How can an antibody cover a patch of oily side chains while also satisfying the backbone hydrogen-bonding groups and polar residues around it? That is the problem posed by this largely β-strand site on a DUF2642 domain-containing protein from Lysinibacillus telephonicus.

Target sequence: MSPYFNETAKNLIGQKITVQTSDKIVQQGILRHVLPQYIVLEIGQVPFFIHTEQIIWLSLDGPNNF

Starting antibody Fv, heavy and light variable domains: VH: QVQLVQSGAEVKKPGSSVKVSCKASGGSISSFGISWVRQAPGQGLEWMGWIIRLIDFTNYAQKFQGRVIITADESSNTAYMELNSLKSEDTAVYYCAKLLPIPLGPESMGIFIPGGIWGQGTMVTVSS VL: DIVLTQTPLSLPVSLGDQASISCRSSQSLLYSNGDSLLHWYLQKPGQSPKLLIYKASDRFSGVPDRFSGSGSGTDFTLKISRVEAEDLGVYFCSQLNSRFPVTFGAGTKLELK

Folding the sequences together gives this model.
């Protein structure tokens, strides 16, 4: 995983995001922490860790922009 | 090789507070989480809350919200559970347990549960 | 909160018997990836609880293969193929889904007849 991924992801801390992992599962939650090898995503207030090398993409979930 | 050693038994009066300690050895408390679970005499297990210092995360069961404070001190390698406004129904053995990360799916993510390493328990008796 | 109902609450056995303990959840414990987030602990007399099985059927490190877990969603079973003296104690099921709190069943006491 690129070091630029970690720096970019830190800008999203506190925000609702959507993440797809290499197993094709899509998760949605609040990004709480970005660590060297994993992120912490709160799903229903429970912390889940997601290995950054397993992330295909993530996107910011905002309110409907349109 | 992580071990958790808790402070000794306490006898308290109603309305007072207790602070139970849980000292880690064989690993740094900053690298894993600690859960607190209690067991009233002859009863089952009741989860109180947990702390994960690495990610600055603390959560309490709603029943204890406002009465429980769970902290960790990295310099002494010790976690604490403080329970305020004690009542007779708070008489119990209080356990600390190391959190265990378990994988979900083929290794992309995981969740924490109270693990296989527990302290020996601390009896807190609340009596008038 | 998710309620876990264990049956029986007391299970008298002879050494060498097969034992079976049930845990029923008030809500599905199935996670979106197909795992069931149901765990089993044993508390031997005078001891702290110890993890036996996680995710319904995965044995924790060092747990003998006479212990097996099964089930999915809401209905779960722990089996002991041949009960040994060291297996006596109280068995608890436990869960954490995407929502706190962690909850436990009331326990099943495995004891000699």
């Amino acid at each position: 995983m690129s070091p630029y991924f970690n720096e970019t992801a830190k800008n999203l801390i506190g925000q609702k995001i959507t993440v797809q992992t290499s197993d094709k599962i899509v998760q949605q939650g609040i990004l709480r922490h970005v660590l060297p090898q994993y992120i912490v995503l709160e799903i229903g207030q429970v912390p889940f860790f997601i290995h950054t090398e397993q992330i295909i993409w993530l996107s910011l979930d905002g309110p409907n922009n349109f | 090789q992580v071990q958790l050693v808790q402070s000794g038994a306490e006898v308290k009066k109603p309305g007072s507070s207790v602070k139970v300690s849980c000292k880690a050895s064989g690993g740094s408390i900053s690298s894993f989480g600690i859960s607190w679970v209690r067991q009233a005499p002859g009863q089952g297990l009741e989860w109180m809350g947990w702390i994960i210092r690495l990610i600055d995360f603390t959560n309490y069961a709603q029943k204890f919200q406002g009465r429980v404070i769970i902290t960790a001190d990295e310099s002494s390698n010790t976690a604490y559970m403080e329970l305020n406004s004690l009542k007779s129904e708070d008489t119990a053995v209080y356990y600390c347990a190391k959190l265990l990360p378990i994988p979900l799916g083929p290794e992309s993510m995981g969740i924490f549960i109270p693990g296989g390493i527990w302290g020996q328990g601390t009896m807190v008796t609340v009596s008038s | 909160d998710i309620v876990l109902t264990q049956t029986p609450l007391s299970l008298p056995v002879s050494l060498g018997d097969q034992a079976s303990i049930s845990c029923r959840s008030s809500q599905s414990l199935l996670y979106s990836n197909g795992d069931s987030l149901l765990h089993w602990y044993l508390q031997k007399p005078g001891q702290s609880p110890k993890l036996l099985i996680y995710k319904a059927s995965d044995r924790f490190s060092g747990v003998p293969d006479r212990f097996s877990g099964s089930g999915s969603g809401t209905d779960f079973t722990l089996k002991i193929s041949r009960v040994e003296a060291e297996d006596l104690g109280v068995y608890f099921c436990s869960q954490l889904n995407s929502r706190f709190p962690v909850t436990f069943g009331a326990g099943t006491k495995l004891e000699l007849k």

Numbering is sequential along each chain, and antibody residues are marked heavy or light. All structures here are modeled, so every effect on binding is a prediction rather than a measurement. Each candidate is built from, and compared with, the baseline, meaning the best design so far.

## Light F100S

What happens when light F100S replaces an aromatic ring in CDR-L3 with a small polar group?

The predicted effect is strongly negative, and the baseline stays. Light F100 rests against target Q45, V46 and P47, whereas the serine candidate cannot be placed reliably on the target. The starting design probably depends on that ring to seat the loop.

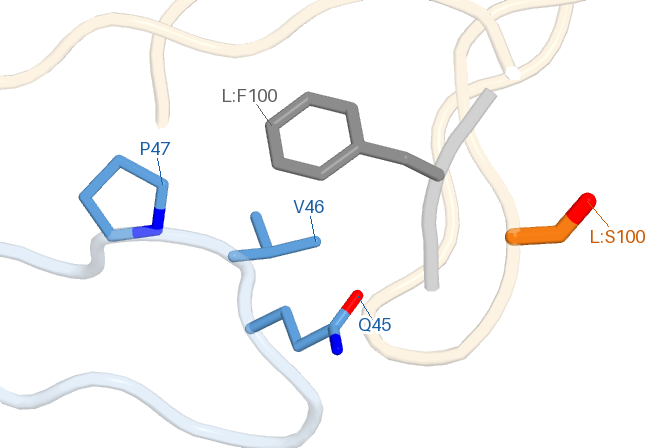
Light F100S overlaid on the baseline pose near target Q45, V46 and P47, with the old side chain gray, the new one orange and target residues blue. In every panel, a dashed line is a polar contact in that particular model; the text follows the consensus of the predictions, so the two can differ.

## Heavy G110E

How does heavy G110E, in CDR-H3, fare?

It is superior by the score and becomes the baseline. Glycine and glutamate both form a backbone-to-backbone hydrogen bond with target F49. Heavy I55 gains contact with target P47 and F49, which heavy W50 and P101 respectively give up. Replacing flexible glycine may steady the backbone pairing.

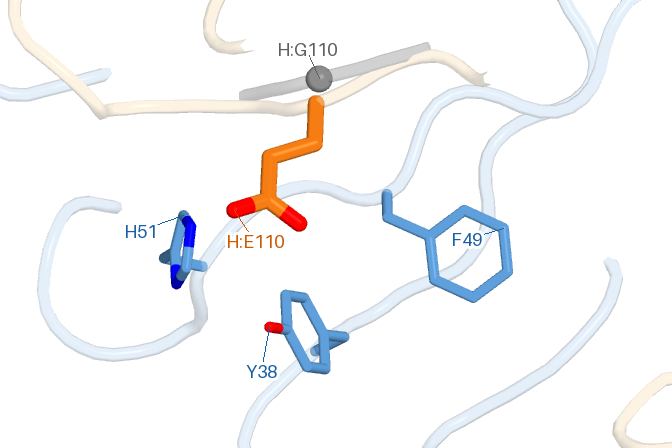
Heavy G110E with target Y38, F49 and H51.

## Light Y31L, N33G, L96F and R99Y

What comes of combining light Y31L, N33G, L96F and R99Y?

The set is predicted to be deleterious and is dropped. Light 31 loses its hydrogen bond to target Q27 and its packing against F48. Light 96 and 99 leave target V46, and light 33 now only grazes target I25. New contacts from heavy W50 and N59 apparently fail to compensate, though no single edit can be blamed.

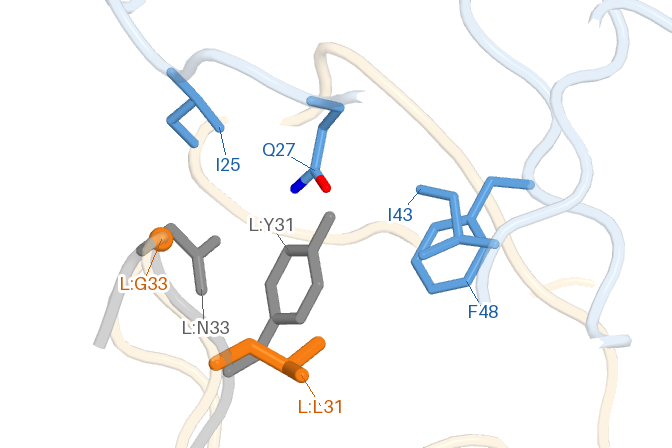
Light Y31L and N33G with target I25, Q27, I43 and F48.

## Light Y31T

What does light Y31T do alone in CDR-L1?

It is predicted to be neutral, so the baseline keeps tyrosine. Threonine loses the contacts with target Q27 and F48, while heavy I111 picks up target V46. The tyrosine's contacts therefore seem dispensable.

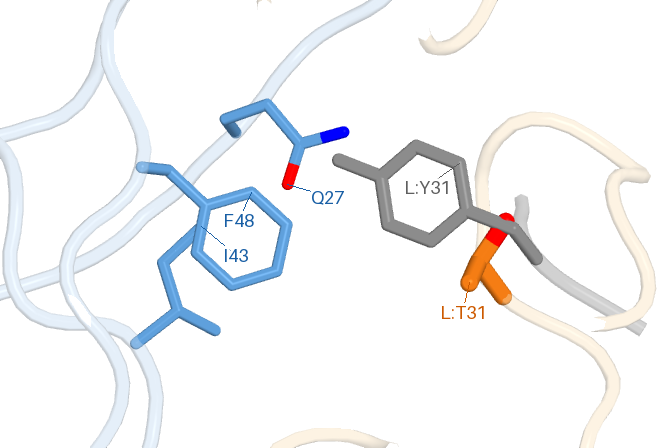
Light Y31T with target Q27, I43 and F48.

## Light S98T

Does the methyl group added to CDR-L3 by light S98T matter?

Yes, the predicted effect is positive, and the edit is carried forward. Threonine keeps serine's backbone pairing with target Q45 and adds packing against target I43 and F48. The methyl plausibly fills space beside these hydrophobic side chains.

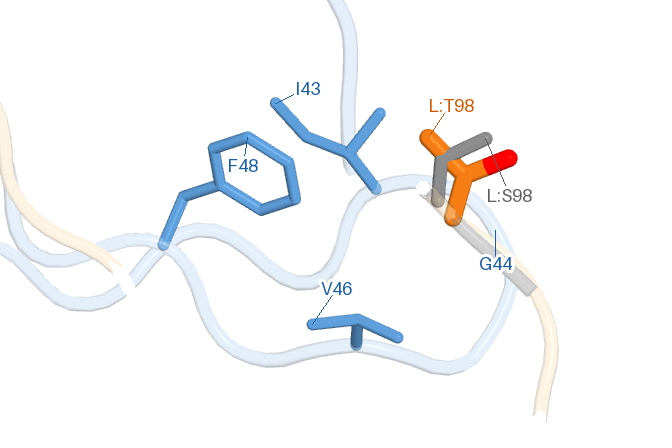
Light S98T with target I43, G44, V46 and F48.

## Heavy L104I

What if heavy L104I moves a side-chain branch in CDR-H3?

The candidate is about level by the score and is not adopted. Leucine lies against target F48, which isoleucine only brushes. Heavy M109 gains contact with that ring, perhaps offsetting the loss.

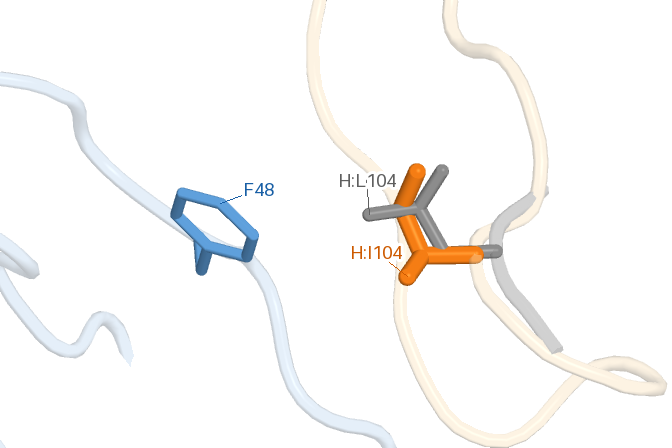
Heavy L104I beside target F48.

## Heavy I52N with light N97Q, R99N and F100R

How do heavy I52N and light N97Q, R99N and F100R perform together?

This candidate is far inferior by the score and is discarded. In the baseline, light R99 and F100 both press against target Q45, while heavy I52 and light N97 make only glancing contacts. The candidate has no dependable modeled placement. More polar side chains may suit target V46 and P47 poorly, but the edits cannot be separated.

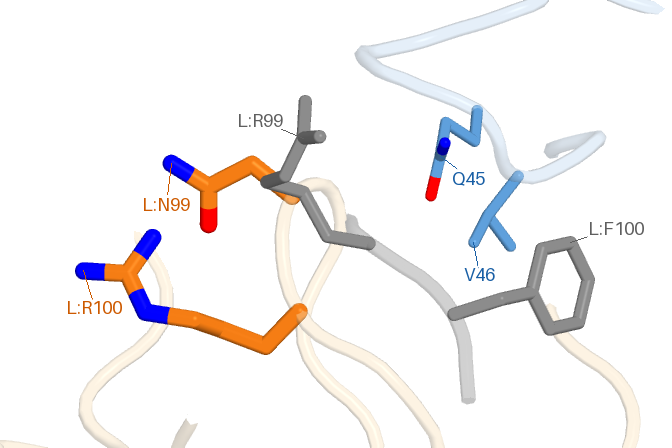
Light F100R and R99N overlaid on the baseline pose near target Q45 and V46.

## Heavy I55M

What follows when heavy I55M lengthens a CDR-H2 side chain?

The predicted effect is negative, so isoleucine stays. Methionine preserves the contacts with target H33, V40 and F49 but trades P47 for L35, and heavy F57 gains target R32. Compact, branched isoleucine may fit this surface better than a flexible chain.

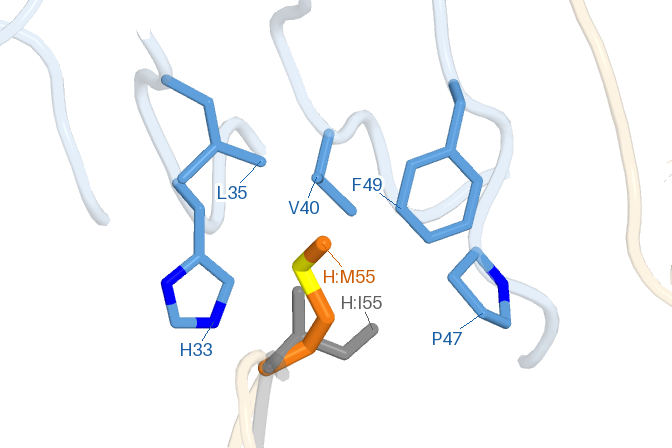
Heavy I55M with target H33, L35, V40, P47 and F49.

## Light Y31M

How does the site respond to light Y31M?

The predicted effect is negligible, and the baseline stands. Methionine still covers target F48 but loses tyrosine's hydrogen bond and packing with Q27, while heavy M109 gains target F48. That hydrogen bond again appears to contribute little.

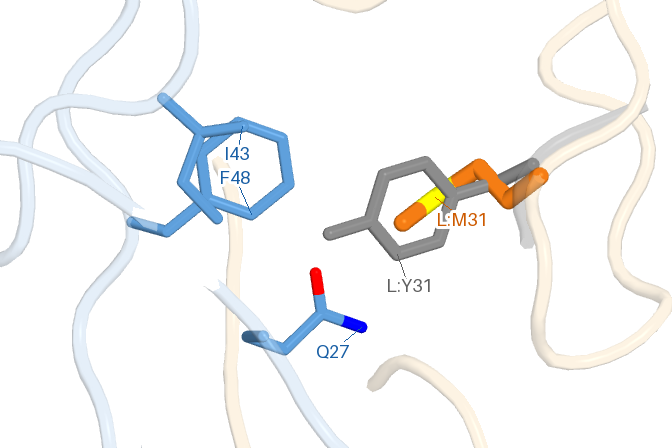
Light Y31M with target Q27, I43 and F48.

## Heavy P106S and G116D with light N33S and R99D

What is the joint effect of heavy P106S and G116D with light N33S and R99D?

The combination is predicted to be beneficial, and all four edits enter the baseline. Heavy S106 keeps proline's packing against target D23 and adds a hydrogen bond through its backbone, plausibly because serine has the amide hydrogen that proline lacks. Heavy 116 makes no lasting target contact either way.

Light 33 loosens its contact with target I25 as heavy M109 gains one. Light 99 exchanges packing against target Q45 for faint contacts with G44, Q45 and V46. The new hydrogen bond may help, but no edit can take the credit alone.

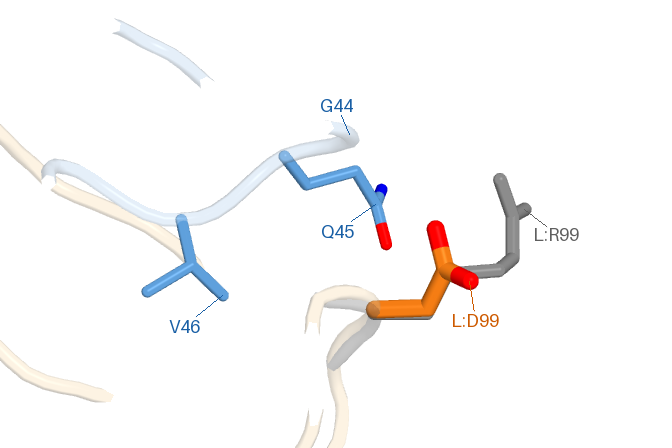
Light R99D with target G44, Q45 and V46.

## Light F100S on the current baseline

What does light F100S do in this setting?

Here it is predicted to be neutral, and phenylalanine is retained. Serine gives up the packing against target Q45 and V46 and the backbone hydrogen bond to Q45. However, heavy N59 now hydrogen-bonds to target Q45, and heavy M109 reaches target F48. The accumulated edits seem to have made the interface less reliant on this ring.

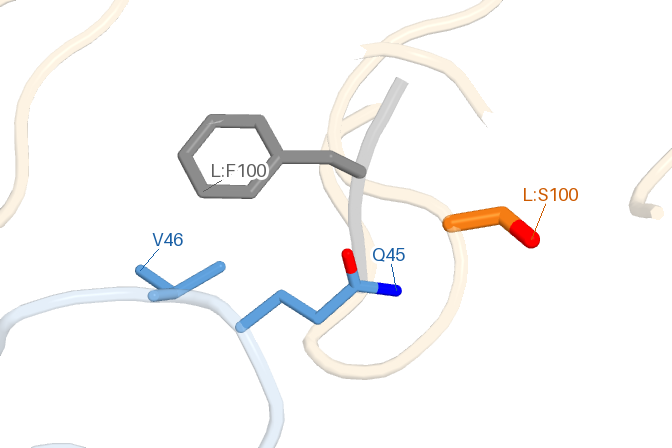
Light F100S with target Q45 and V46.

## Heavy G105M

What happens when heavy G105M adds bulk to CDR-H3?

The result is inferior by the score, and glycine remains. Glycine skims target D23 and I25, whereas methionine finds no stable partner. Heavy S106 also loses its hydrogen bond to target D23, and heavy M109 leaves target I25, suggesting that the loop's shape depends on glycine's small size or flexibility.

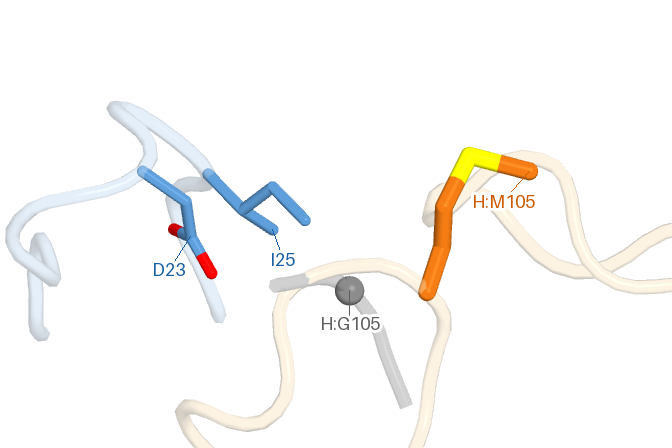
Heavy G105M with target D23 and I25.

## Heavy S106T

Does heavy S106T change the picture?

The candidate is roughly equal by the score, so serine stays. Threonine preserves the packing and backbone hydrogen bond with target D23 and adds a side-chain hydrogen bond to it. That bond may merely replace one with water.

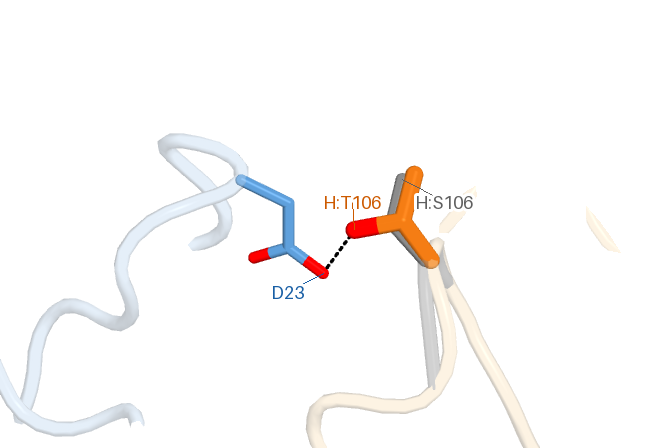
Heavy S106T beside target D23.

## Heavy I111D

What is the effect of placing a charge in CDR-H3 with heavy I111D?

It is predicted to be strongly deleterious and is rejected. Isoleucine sits against target F48, while the aspartate candidate yields no trustworthy arrangement of the complex. Burying a carboxylate beside that nonpolar ring is probably costly.

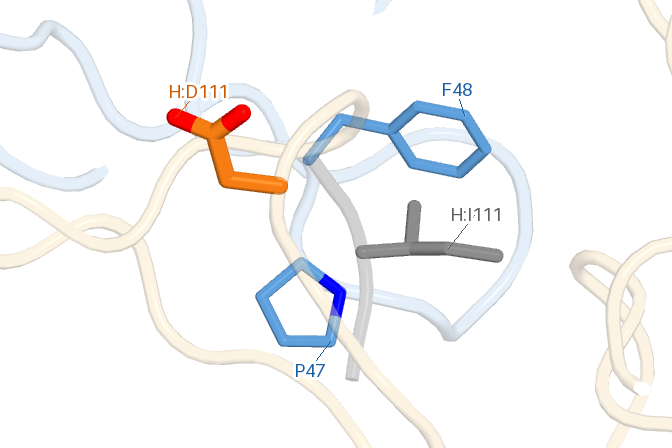
Heavy I111D overlaid on the baseline pose near target P47 and F48.

## Light Y31R

How does a charge fare in CDR-L1, with light Y31R?

The predicted effect is neutral, leaving the baseline unchanged. Arginine hydrogen-bonds to target Q27 as tyrosine does but lacks its packing against Q27 and F48. Light T98 also loses target F48, while light S33 gains target I25. This position seems to accept quite varied chemistry.

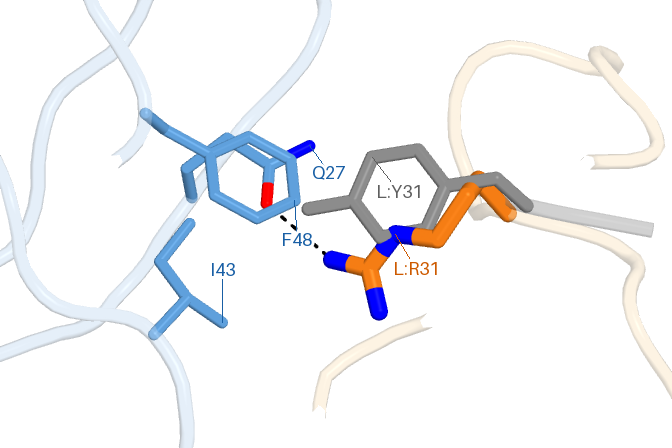
Light Y31R with target Q27, I43 and F48.

## Light L96K

What does light L96K bring to CDR-L3?

Its predicted effect is large and negative, so leucine is kept. Leucine nestles against target V46, which lysine scarcely reaches. Light T98 and F100 both lose their backbone hydrogen bonds to target Q45, and light T98 leaves target I43. A charge at this hydrophobic spot appears to unsettle the neighboring loop.

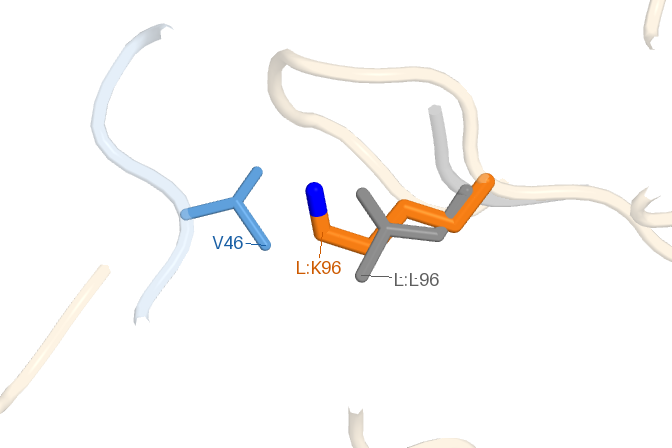
Light L96K beside target V46.

## Light D99G

What if light D99G removes a CDR-L3 side chain?

The edit is predicted to be deleterious and is not kept. Aspartate's faint contacts with target G44, Q45 and V46 disappear. Light L96 also loses target V46, and light T98 loses its pairing with target Q45 and its packing against F48. Despite new contacts from other loops, glycine may leave CDR-L3 too mobile.

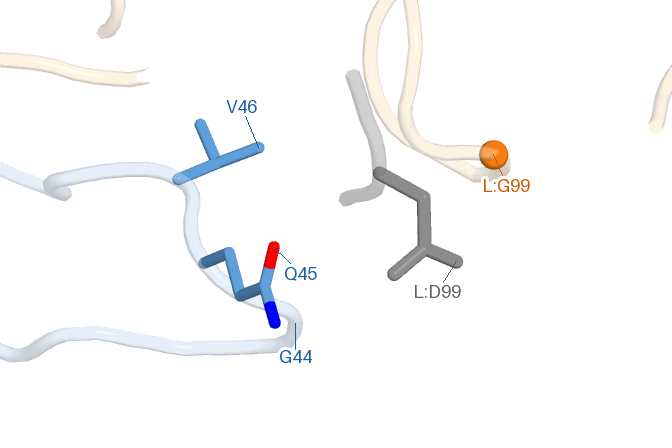
Light D99G with target G44, Q45 and V46.

## The resulting design

Which design comes out on top?

It carries heavy P106S, G110E and G116D with light N33S, S98T and R99D. It is far superior to the start by the score, and its interface is modeled with confidence.

Final sequence: VH: QVQLVQSGAEVKKPGSSVKVSCKASGGSISSFGISWVRQAPGQGLEWMGWIIRLIDFTNYAQKFQGRVIITADESSNTAYMELNSLKSEDTAVYYCAKLLPIPLGSESMEIFIPGDIWGQGTMVTVSS VL: DIVLTQTPLSLPVSLGDQASISCRSSQSLLYSSGDSLLHWYLQKPGQSPKLLIYKASDRFSGVPDRFSGSGSGTDFTLKISRVEAEDLGVYFCSQLNTDFPVTFGAGTKLELK

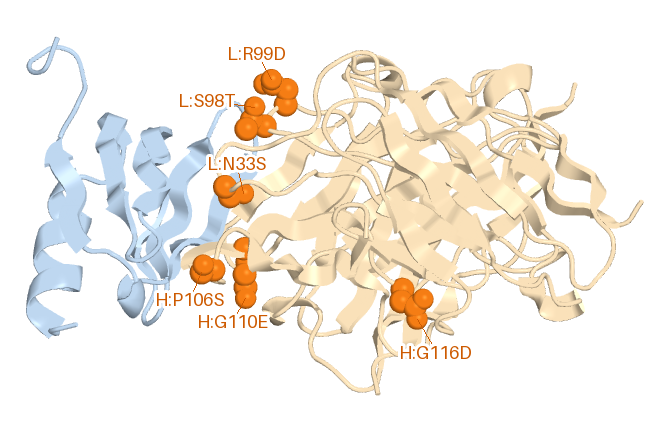
The final complex, with the target pale blue, the antibody pale orange and side chains that differ from the start as orange spheres.

## What this target wants

What do the predictions favor in a binder?

They favor backbone pairing surrounded by close hydrophobic packing. Heavy S108 and E110 pair with target H51 and F49, with glutamate preferred over glycine at heavy 110. Light T98 pairs with target Q45 while reaching I43 and F48, an advantage over serine. Branched hydrophobic side chains suit heavy 55 against target V40, P47 and F49, heavy 111 against target F48, and light 96 against target V46. Near target D23, serine and threonine serve about equally at heavy 106.

Light 31 tolerates threonine, methionine or arginine, while the value of the light F100 ring depends on the rest of the design. The predictions argue against aspartate at heavy 111 and lysine at light 96, which put charge against nonpolar surface, and against methionine at heavy 55. They also disfavor bulk at heavy 105 and glycine at light 99, positions that make little contact themselves but appear to hold their neighbors in place.